# Side-chain replacements in a minibinder against a DUF2934 protein

The starting design was an 85-residue minibinder that laid its first and third helices against a largely helical target, a DUF2934 domain-containing protein from Azospirillum. Better or worse binding here reflects judgments computed from predicted structures, with nothing measured.

Target sequence: MEPDRTLPGEPTMATKRKTASSAAPATAPAATAPVFEAPVESWADTILRTNFASVEQDSIVLLQAAGSLLDSESPEKVNVALDQNLKLWIAIKTVLLNDDCPVEPEVKANLRNLAQYVVSTTMLATQGAIETSKLVSLARLNMNIAEGLLSGQRNRMIQERAYQIWEEDGRPEGREQEHWLRAEAEISGLFKV

Starting binder: SRRGSGRLQRPARRRRRRLLQILPSDAEPIKRLIRRLAGSPDEADRAIERIDRVLRRVEGEGEEAIFEGMDELLDILEEVIEANA

A model of the two together, with the target as the first chain:
Amino acid sequence: MEPDRTLPGEPTMATKRKTASSAAPATAPAATAPVFEAPVESWADTILRTNFASVEQDSIVLLQAAGSLLDSESPEKVNVALDQNLKLWIAIKTVLLNDDCPVEPEVKANLRNLAQYVVSTTMLATQGAIETSKLVSLARLNMNIAEGLLSGQRNRMIQERAYQIWEEDGRPEGREQEHWLRAEAEISGLFKV
Amino acid sequence: SRRGSGRLQRPARRRRRRLLQILPSDAEPIKRLIRRLAGSPDEADRAIERIDRVLRRVEGEGEEAIFEGMDELLDILEEVIEANA
Repeated sequence: MEPDRTLPGEPTMATKRKTASSAAPATAPAATAPVFEAPVESWADTILRTNFASVEQDSIVLLQAAGSLLDSESPEKVNVALDQNLKLWIAIKTVLLNDDCPVEPEVKANLRNLAQYVVSTTMLATQGAIETSKLVSLARLNMNIAEGLLSGQRNRMIQERAYQIWEEDGRPEGREQEHWLRAEAEISGLFKV
Repeated sequence: SRRGSGRLQRPARRRRRRLLQILPSDAEPIKRLIRRLAGSPDEADRAIERIDRVLRRVEGEGEEAIFEGMDELLDILEEVIEANA
């Protein structure tokens, strides 16, 4: 029996709901820095480096940009937050053009549409003060994408592990839910909060 | 038969834990926005009390609960925005 956690026909989730496909991990600084610290990347440079293929790093920068949009106490801080978030989404749009970007084609199309929303909303702000509701909308968009990346990675890992357990158990019939639950318990232990 | 992405992902697990720590710390910007946007101190106090209840509920919880809690914080903020638009 094949894995029981296939995502059948991505629901409308590829948009701004709670789900997005996830990608393979990438590298990051490993430990608490000593006295000498490495330079900090911009959020956009992180995306360009990861090729949108490091769920954890990509989620972190999306959430940091969301926090910056919400922590905008002055017109200057608002403009900085909007600029940083715009550059982040331009980097996302750019890496989606790479042939080796691991994002599924339907998810790529949805992310491009969302990137266009970010560009359009940000450009309107250059014509006057942006409404706070638009700042919240942009922050919620980033948060929803980050959650989708994390959920997708988790589900894919569970599916892959359940398939391995099924193979290790001799490919038995009718135990798909048991294999899923065992896999889920293992994967949850790896990502304990 | 432990294999694959599991145990070897120590740096990824540390980064994911760091991400979840970031989520709870975002509540103060939201509270500041509510204090600025609310039409009265009573409206702000009620909204902040709701936020504090969400934060207590998600404390020590898993990732899914934390994201649901953050979504609720943004809903509370949007209610204040809409009430005073």

On the binder's first helix, L19 and L23 lay against the target's L63, while P29, I30 and L33 gathered around the target's L70. On the third helix, F67 covered the target's L63, A146, E147 and L150, M70 touched the target's M143, and I81 reached the target's T132 and S133. Salt bridges joined the binder's R32 to the target's D71 and E73, and the binder's D71 and D75 to the target's R140.

## Step 1: P29F

The short version for P29F: likely much worse binding, as modelled. The binder's proline had rested against the target's L70 and D71, but with phenylalanine there, no reliable pose emerged. A large, rigid ring may have been too much for this spot, though there were no trustworthy new contacts to test that idea. The starting design was retained.

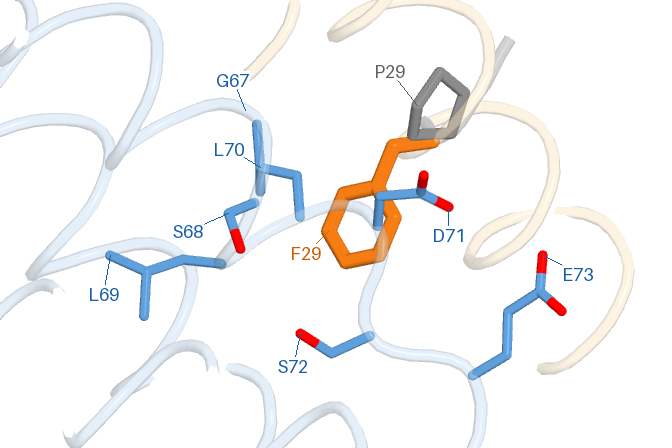
P29F near the target's L70 and D71, with the variant laid onto the earlier pose; in close-ups the old side chain is gray, the new one orange and target residues blue. The close-ups each come from a single predicted structure, whose polar contacts are dashed; the discussion ignores those that don't recur across predictions.

## Step 2: L37T

Where L37T was made, the binder's predicted affinity was roughly preserved. Leucine had touched the target's T132, whereas the shorter, more polar threonine found no lasting partner. That peripheral contact apparently contributed little. The replacement was not kept.

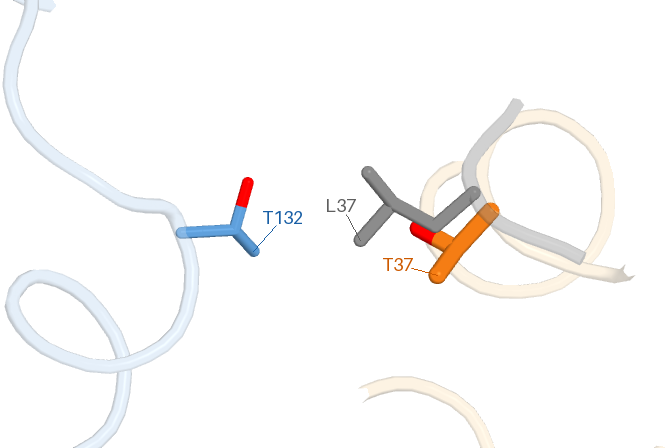
L37T beside the target's T132.

## Step 3: L33F

The thing to know about L33F is that it weakened the predicted interaction. Leucine had lain against the target's L70. Phenylalanine kept that contact and also reached the target's S72 and T132, but the pose shifted, bringing the binder's E63 against the target's F191. The ring may have made room for itself by displacing the binder, so touching more of the target did not mean fitting it better. Leucine stayed.

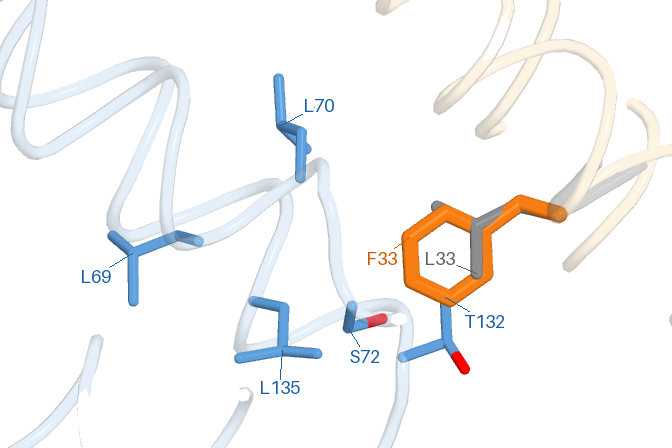
L33F among the target's L70, S72 and T132.

## Step 4: L23E and F67Y

Our calculations indicated that L23E with F67Y strongly disfavored complex formation. The binder's L23 and F67 had both touched the target's L63, with F67 also spanning A146, E147 and L150. The variant could not be placed with confidence. Putting a carboxylate or a hydroxyl against a greasy surface can cost hydration without repaying it, so either replacement could have been responsible. Both were dropped.

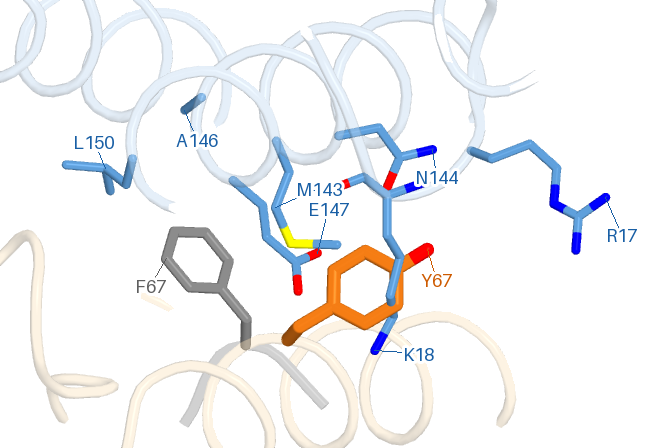
F67Y near the target's A146, E147 and L150, with the variant laid onto the earlier pose.

## Step 5: I81Q

Predicted binding after I81Q deteriorated sharply. Isoleucine had sat against the target's T132 and S133, and glutamine held only S133. The pose moved: the binder's R36 gained a hydrogen bond to the target's S72, while its P29 left the target's L70. Although threonine and serine are polar, their carbon atoms can support a nonpolar neighbor, and isoleucine may have anchored the helix end that way. The starting design remained the best design so far.

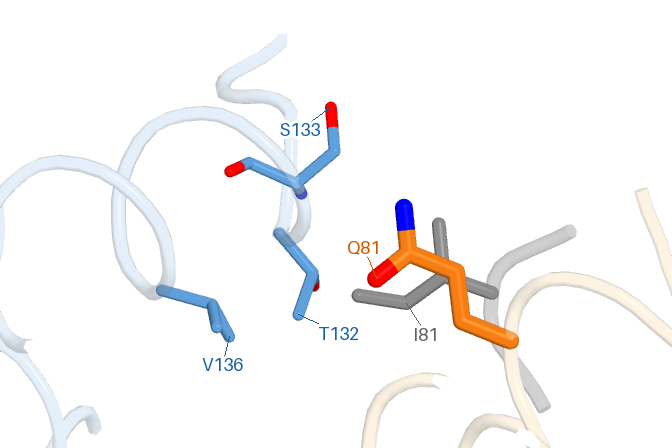
I81Q beside the target's T132, S133 and V136.

## Step 6: M70F

For M70F, the short version was better predicted binding. Both the binder's methionine and the new phenylalanine lay against the target's M143. Elsewhere, the binder's R15 gained contact with the target's E56, and its L74 lost contact with M143. Aromatic rings often pair well with methionine sulfur, and the stiffer side chain may have offered a better surface to the same partner. This became the best design so far.

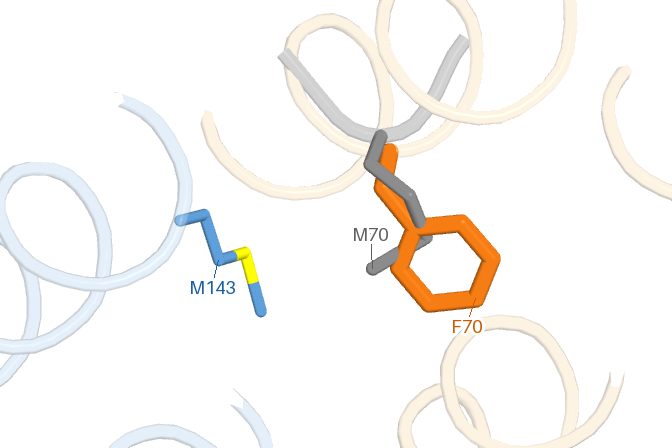
M70F against the target's M143.

## Step 7: R15Q

Where R15Q was added, the computed affinity climbed. Arginine had leaned on the target's E56 without forming a salt bridge, and glutamine settled against the target's Q57. The binder's R13 also gained a hydrogen bond to the backbone of the target's L190. A shorter, neutral side chain may have helped this arginine-rich stretch settle. R15Q joined M70F in the best design so far.

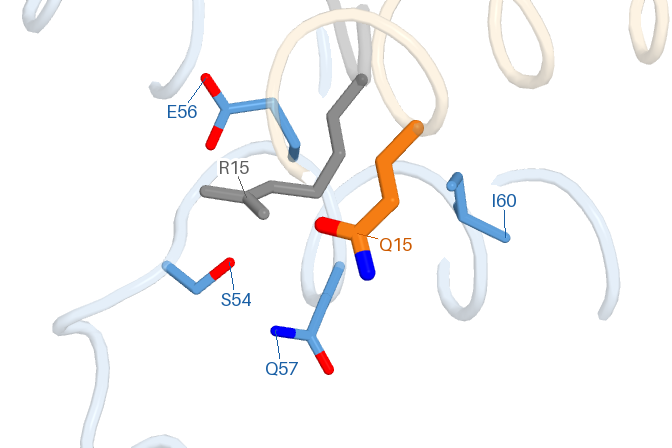
R15Q near the target's E56, Q57 and I60.

## Step 8: F67R and D71Y

Together, F67R and D71Y greatly weakened the modelled interaction. Arginine formed a salt bridge with the target's E147 and still touched L150, but gave up the phenylalanine's contacts with L63, M143 and A146. Tyrosine hydrogen-bonded to the target's N144 and the backbone of M143 and N144, at the cost of the aspartate's salt bridge to the target's R140.

The pose shifted, and the binder's first helix lost contacts with the target's L150, L190 and V193. The new polar bonds apparently could not repay the lost packing and charge pairing, though the blame could not be divided between the replacements. Neither was kept.

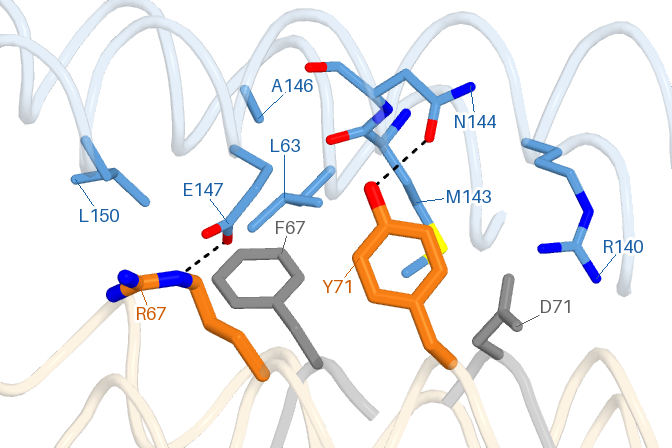
F67R and D71Y among the target's L63, R140, M143, N144, E147 and L150.

## Step 9: Q9R

Our calculations indicated that Q9R was about neutral toward complex formation. The glutamine, in a binder loop, had no consistent target contact, and arginine only grazed the target's M157. The pose shifted and the binder's R17 left the target's V193, at little apparent cost. Position 9 seemed too peripheral for the added charge to help, and glutamine was retained.

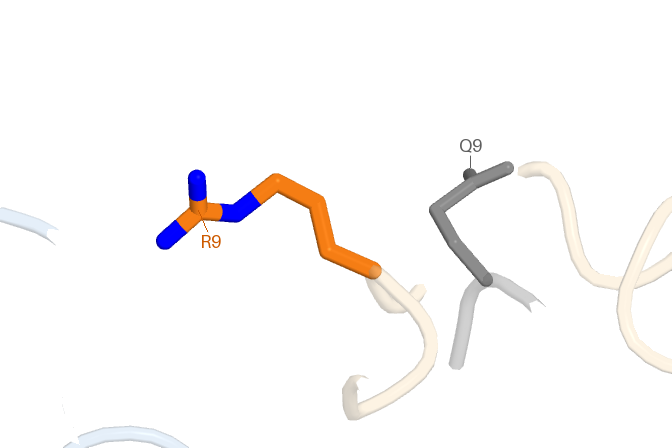
Q9R, with the old binder laid onto the new pose and no target residue near enough to draw.

## Step 10: R18K

Predicted binding after R18K remained comparable. Lysine lay against the target's I60 as arginine had, plausibly because both offer a long carbon stem. In a shifted pose, the binder's L20 took over from R17 at the target's V193, its R16 stopped packing against the target's L150, and its R36 lost a hydrogen bond to the target's S72. The best design so far was unchanged.

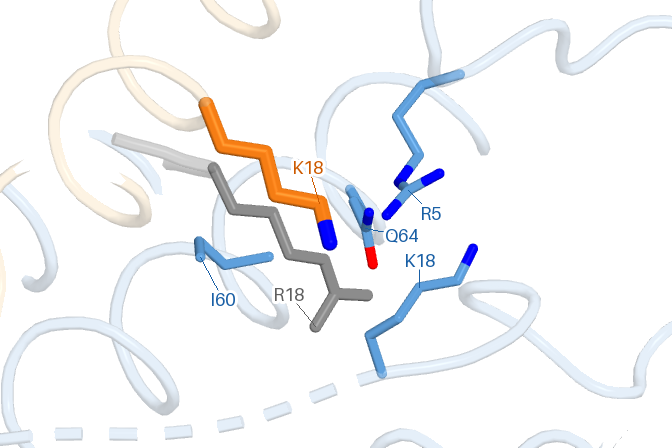
R18K near the target's I60 and Q64.

## Step 11: Q15M and R16H

The short version for Q15M with R16H: worse predicted binding. Methionine traded the glutamine's contact with the target's Q57 for E56 and I60. The binder's R16 had formed a salt bridge with the target's E56, hydrogen-bonded to Q153 and the L150 backbone, and lain against L150 and F191. Histidine kept only F191.

The pose moved, and the binder's L19 left the target's L63. Shorter and mostly uncharged, histidine was the likelier cause, but it was never tested alone. Both replacements were discarded.

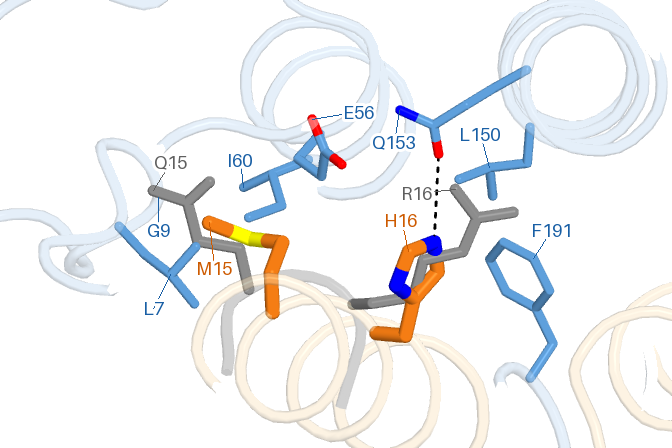
Q15M and R16H near the target's E56, I60, L150, Q153 and F191.

## Step 12: L19I and P29L

Where L19I and P29L were made together, the predicted affinity rose. Isoleucine kept the target's I60, L63 and L150 while releasing S59. Leucine kept the proline's contacts with the target's L70 and D71 and added G67. Elsewhere, the binder's I81 regained the target's S133, while its Q15 and L23 left the target's Q57 and L63, respectively.

Glycine leaves room on a helix surface, which leucine may have filled more comfortably than phenylalanine could in step 1. Still, neither replacement could be credited alone. Both entered the best design so far.

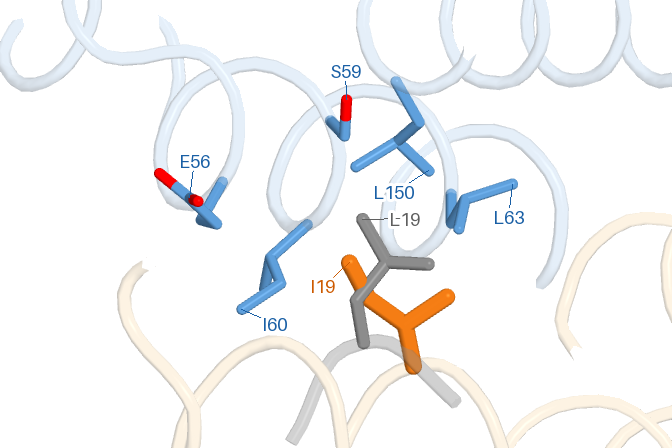
L19I among the target's S59, I60, L63 and L150.

## Step 13: I81H

The thing to know about I81H is that it severely weakened the computed interaction. Histidine held neither of the isoleucine's partners, the target's T132 and S133. The pose changed, and far along the binder, P11 left the target's F191 and A12 left the target's E56. As with glutamine, a polar substitute seemed unable to hold this helix end in place. Isoleucine stayed.

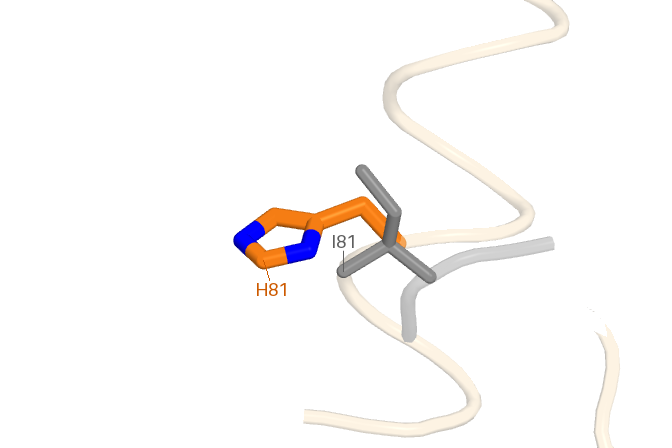
I81H, with the old binder laid onto the new pose and no target residue within drawing range.

## Step 14: Q9Y and L29Y

Our calculations indicated that Q9Y with L29Y heavily disfavored complex formation. At binder position 9, a faint contact with the target's M157 disappeared. At position 29, tyrosine left the target's G67, L70 and D71 for K87 and I90 as the binder moved, and the binder's A12 and R16 lost hydrogen bonds to the target's E56 and L150. The earlier P29F result suggested that a ring at position 29 was the trouble, although Q9Y may have contributed. Neither was carried forward.

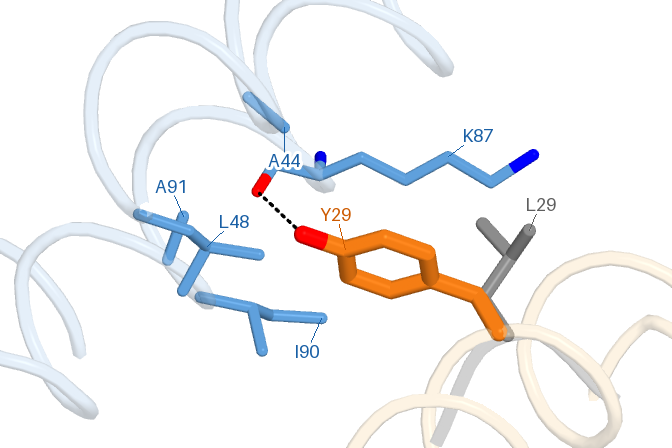
L29Y near the target's K87 and I90, with the old binder laid onto the new pose.

## Step 15: P11V and L33I

Modelled binding after P11V with L33I deteriorated. The binder's proline had rested on the target's L190 and F191, whereas valine made no stable contact. Isoleucine still touched the target's L70, which the binder's D26 now reached too. The binder's A12 lost its backbone hydrogen bond to the target's E56, and its R17 left the target's V193. Proline's rigidity may have organized the loop, but the altered branching at position 33 could also have mattered. The pair was set aside.

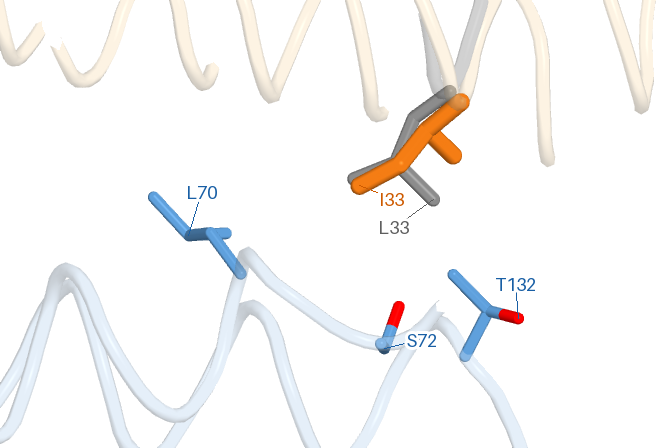
L33I near the target's L70, S72 and T132.

## The final design

The best design overall came from step 12 and carried R15Q, L19I, P29L and M70F. It was predicted to bind far better than the start, with a confidently modelled interface.

Final binder: SRRGSGRLQRPARRQRRRILQILPSDAELIKRLIRRLAGSPDEADRAIERIDRVLRRVEGEGEEAIFEGFDELLDILEEVIEANA

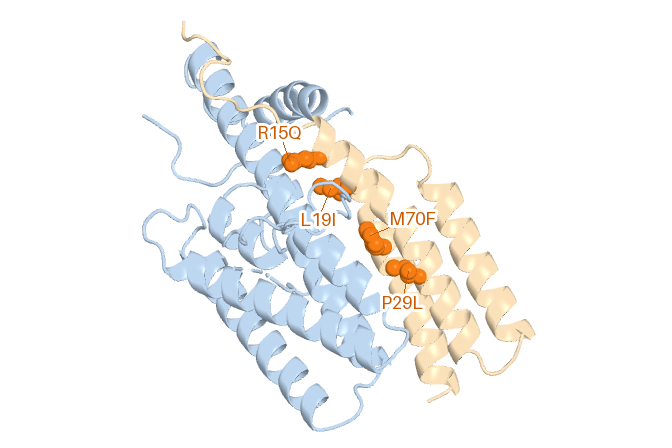
The whole final complex, with the target pale blue, the binder pale orange and side chains that differ from the start as orange spheres.

## What this target wants from a binder

The predictions favored nonpolar coverage of the target's I60, L63, L70, M143 and L150. On the binder, that meant aliphatic side chains at positions 19, 29 and 33 and phenylalanines at 67 and 70, with isoleucine at 81 against the target's T132 and S133.

Around that core, the favored designs kept the binder's R16 reaching the target's E56, Q153 and L150 backbone, its R32 paired with the target's D71 and E73, and its D71 and D75 paired with the target's R140. They retained proline at binder position 11 and preferred glutamine to arginine at 15. Binder positions 9, 18 and 37 tolerated the single replacements tried.

The predictions argued against aromatic rings at binder positions 29 and 33 and polar side chains at 81. Less certainly, since the evidence came from paired replacements, they also discouraged polar groups at 23 and 67 and the removal of P11, R16 or D71.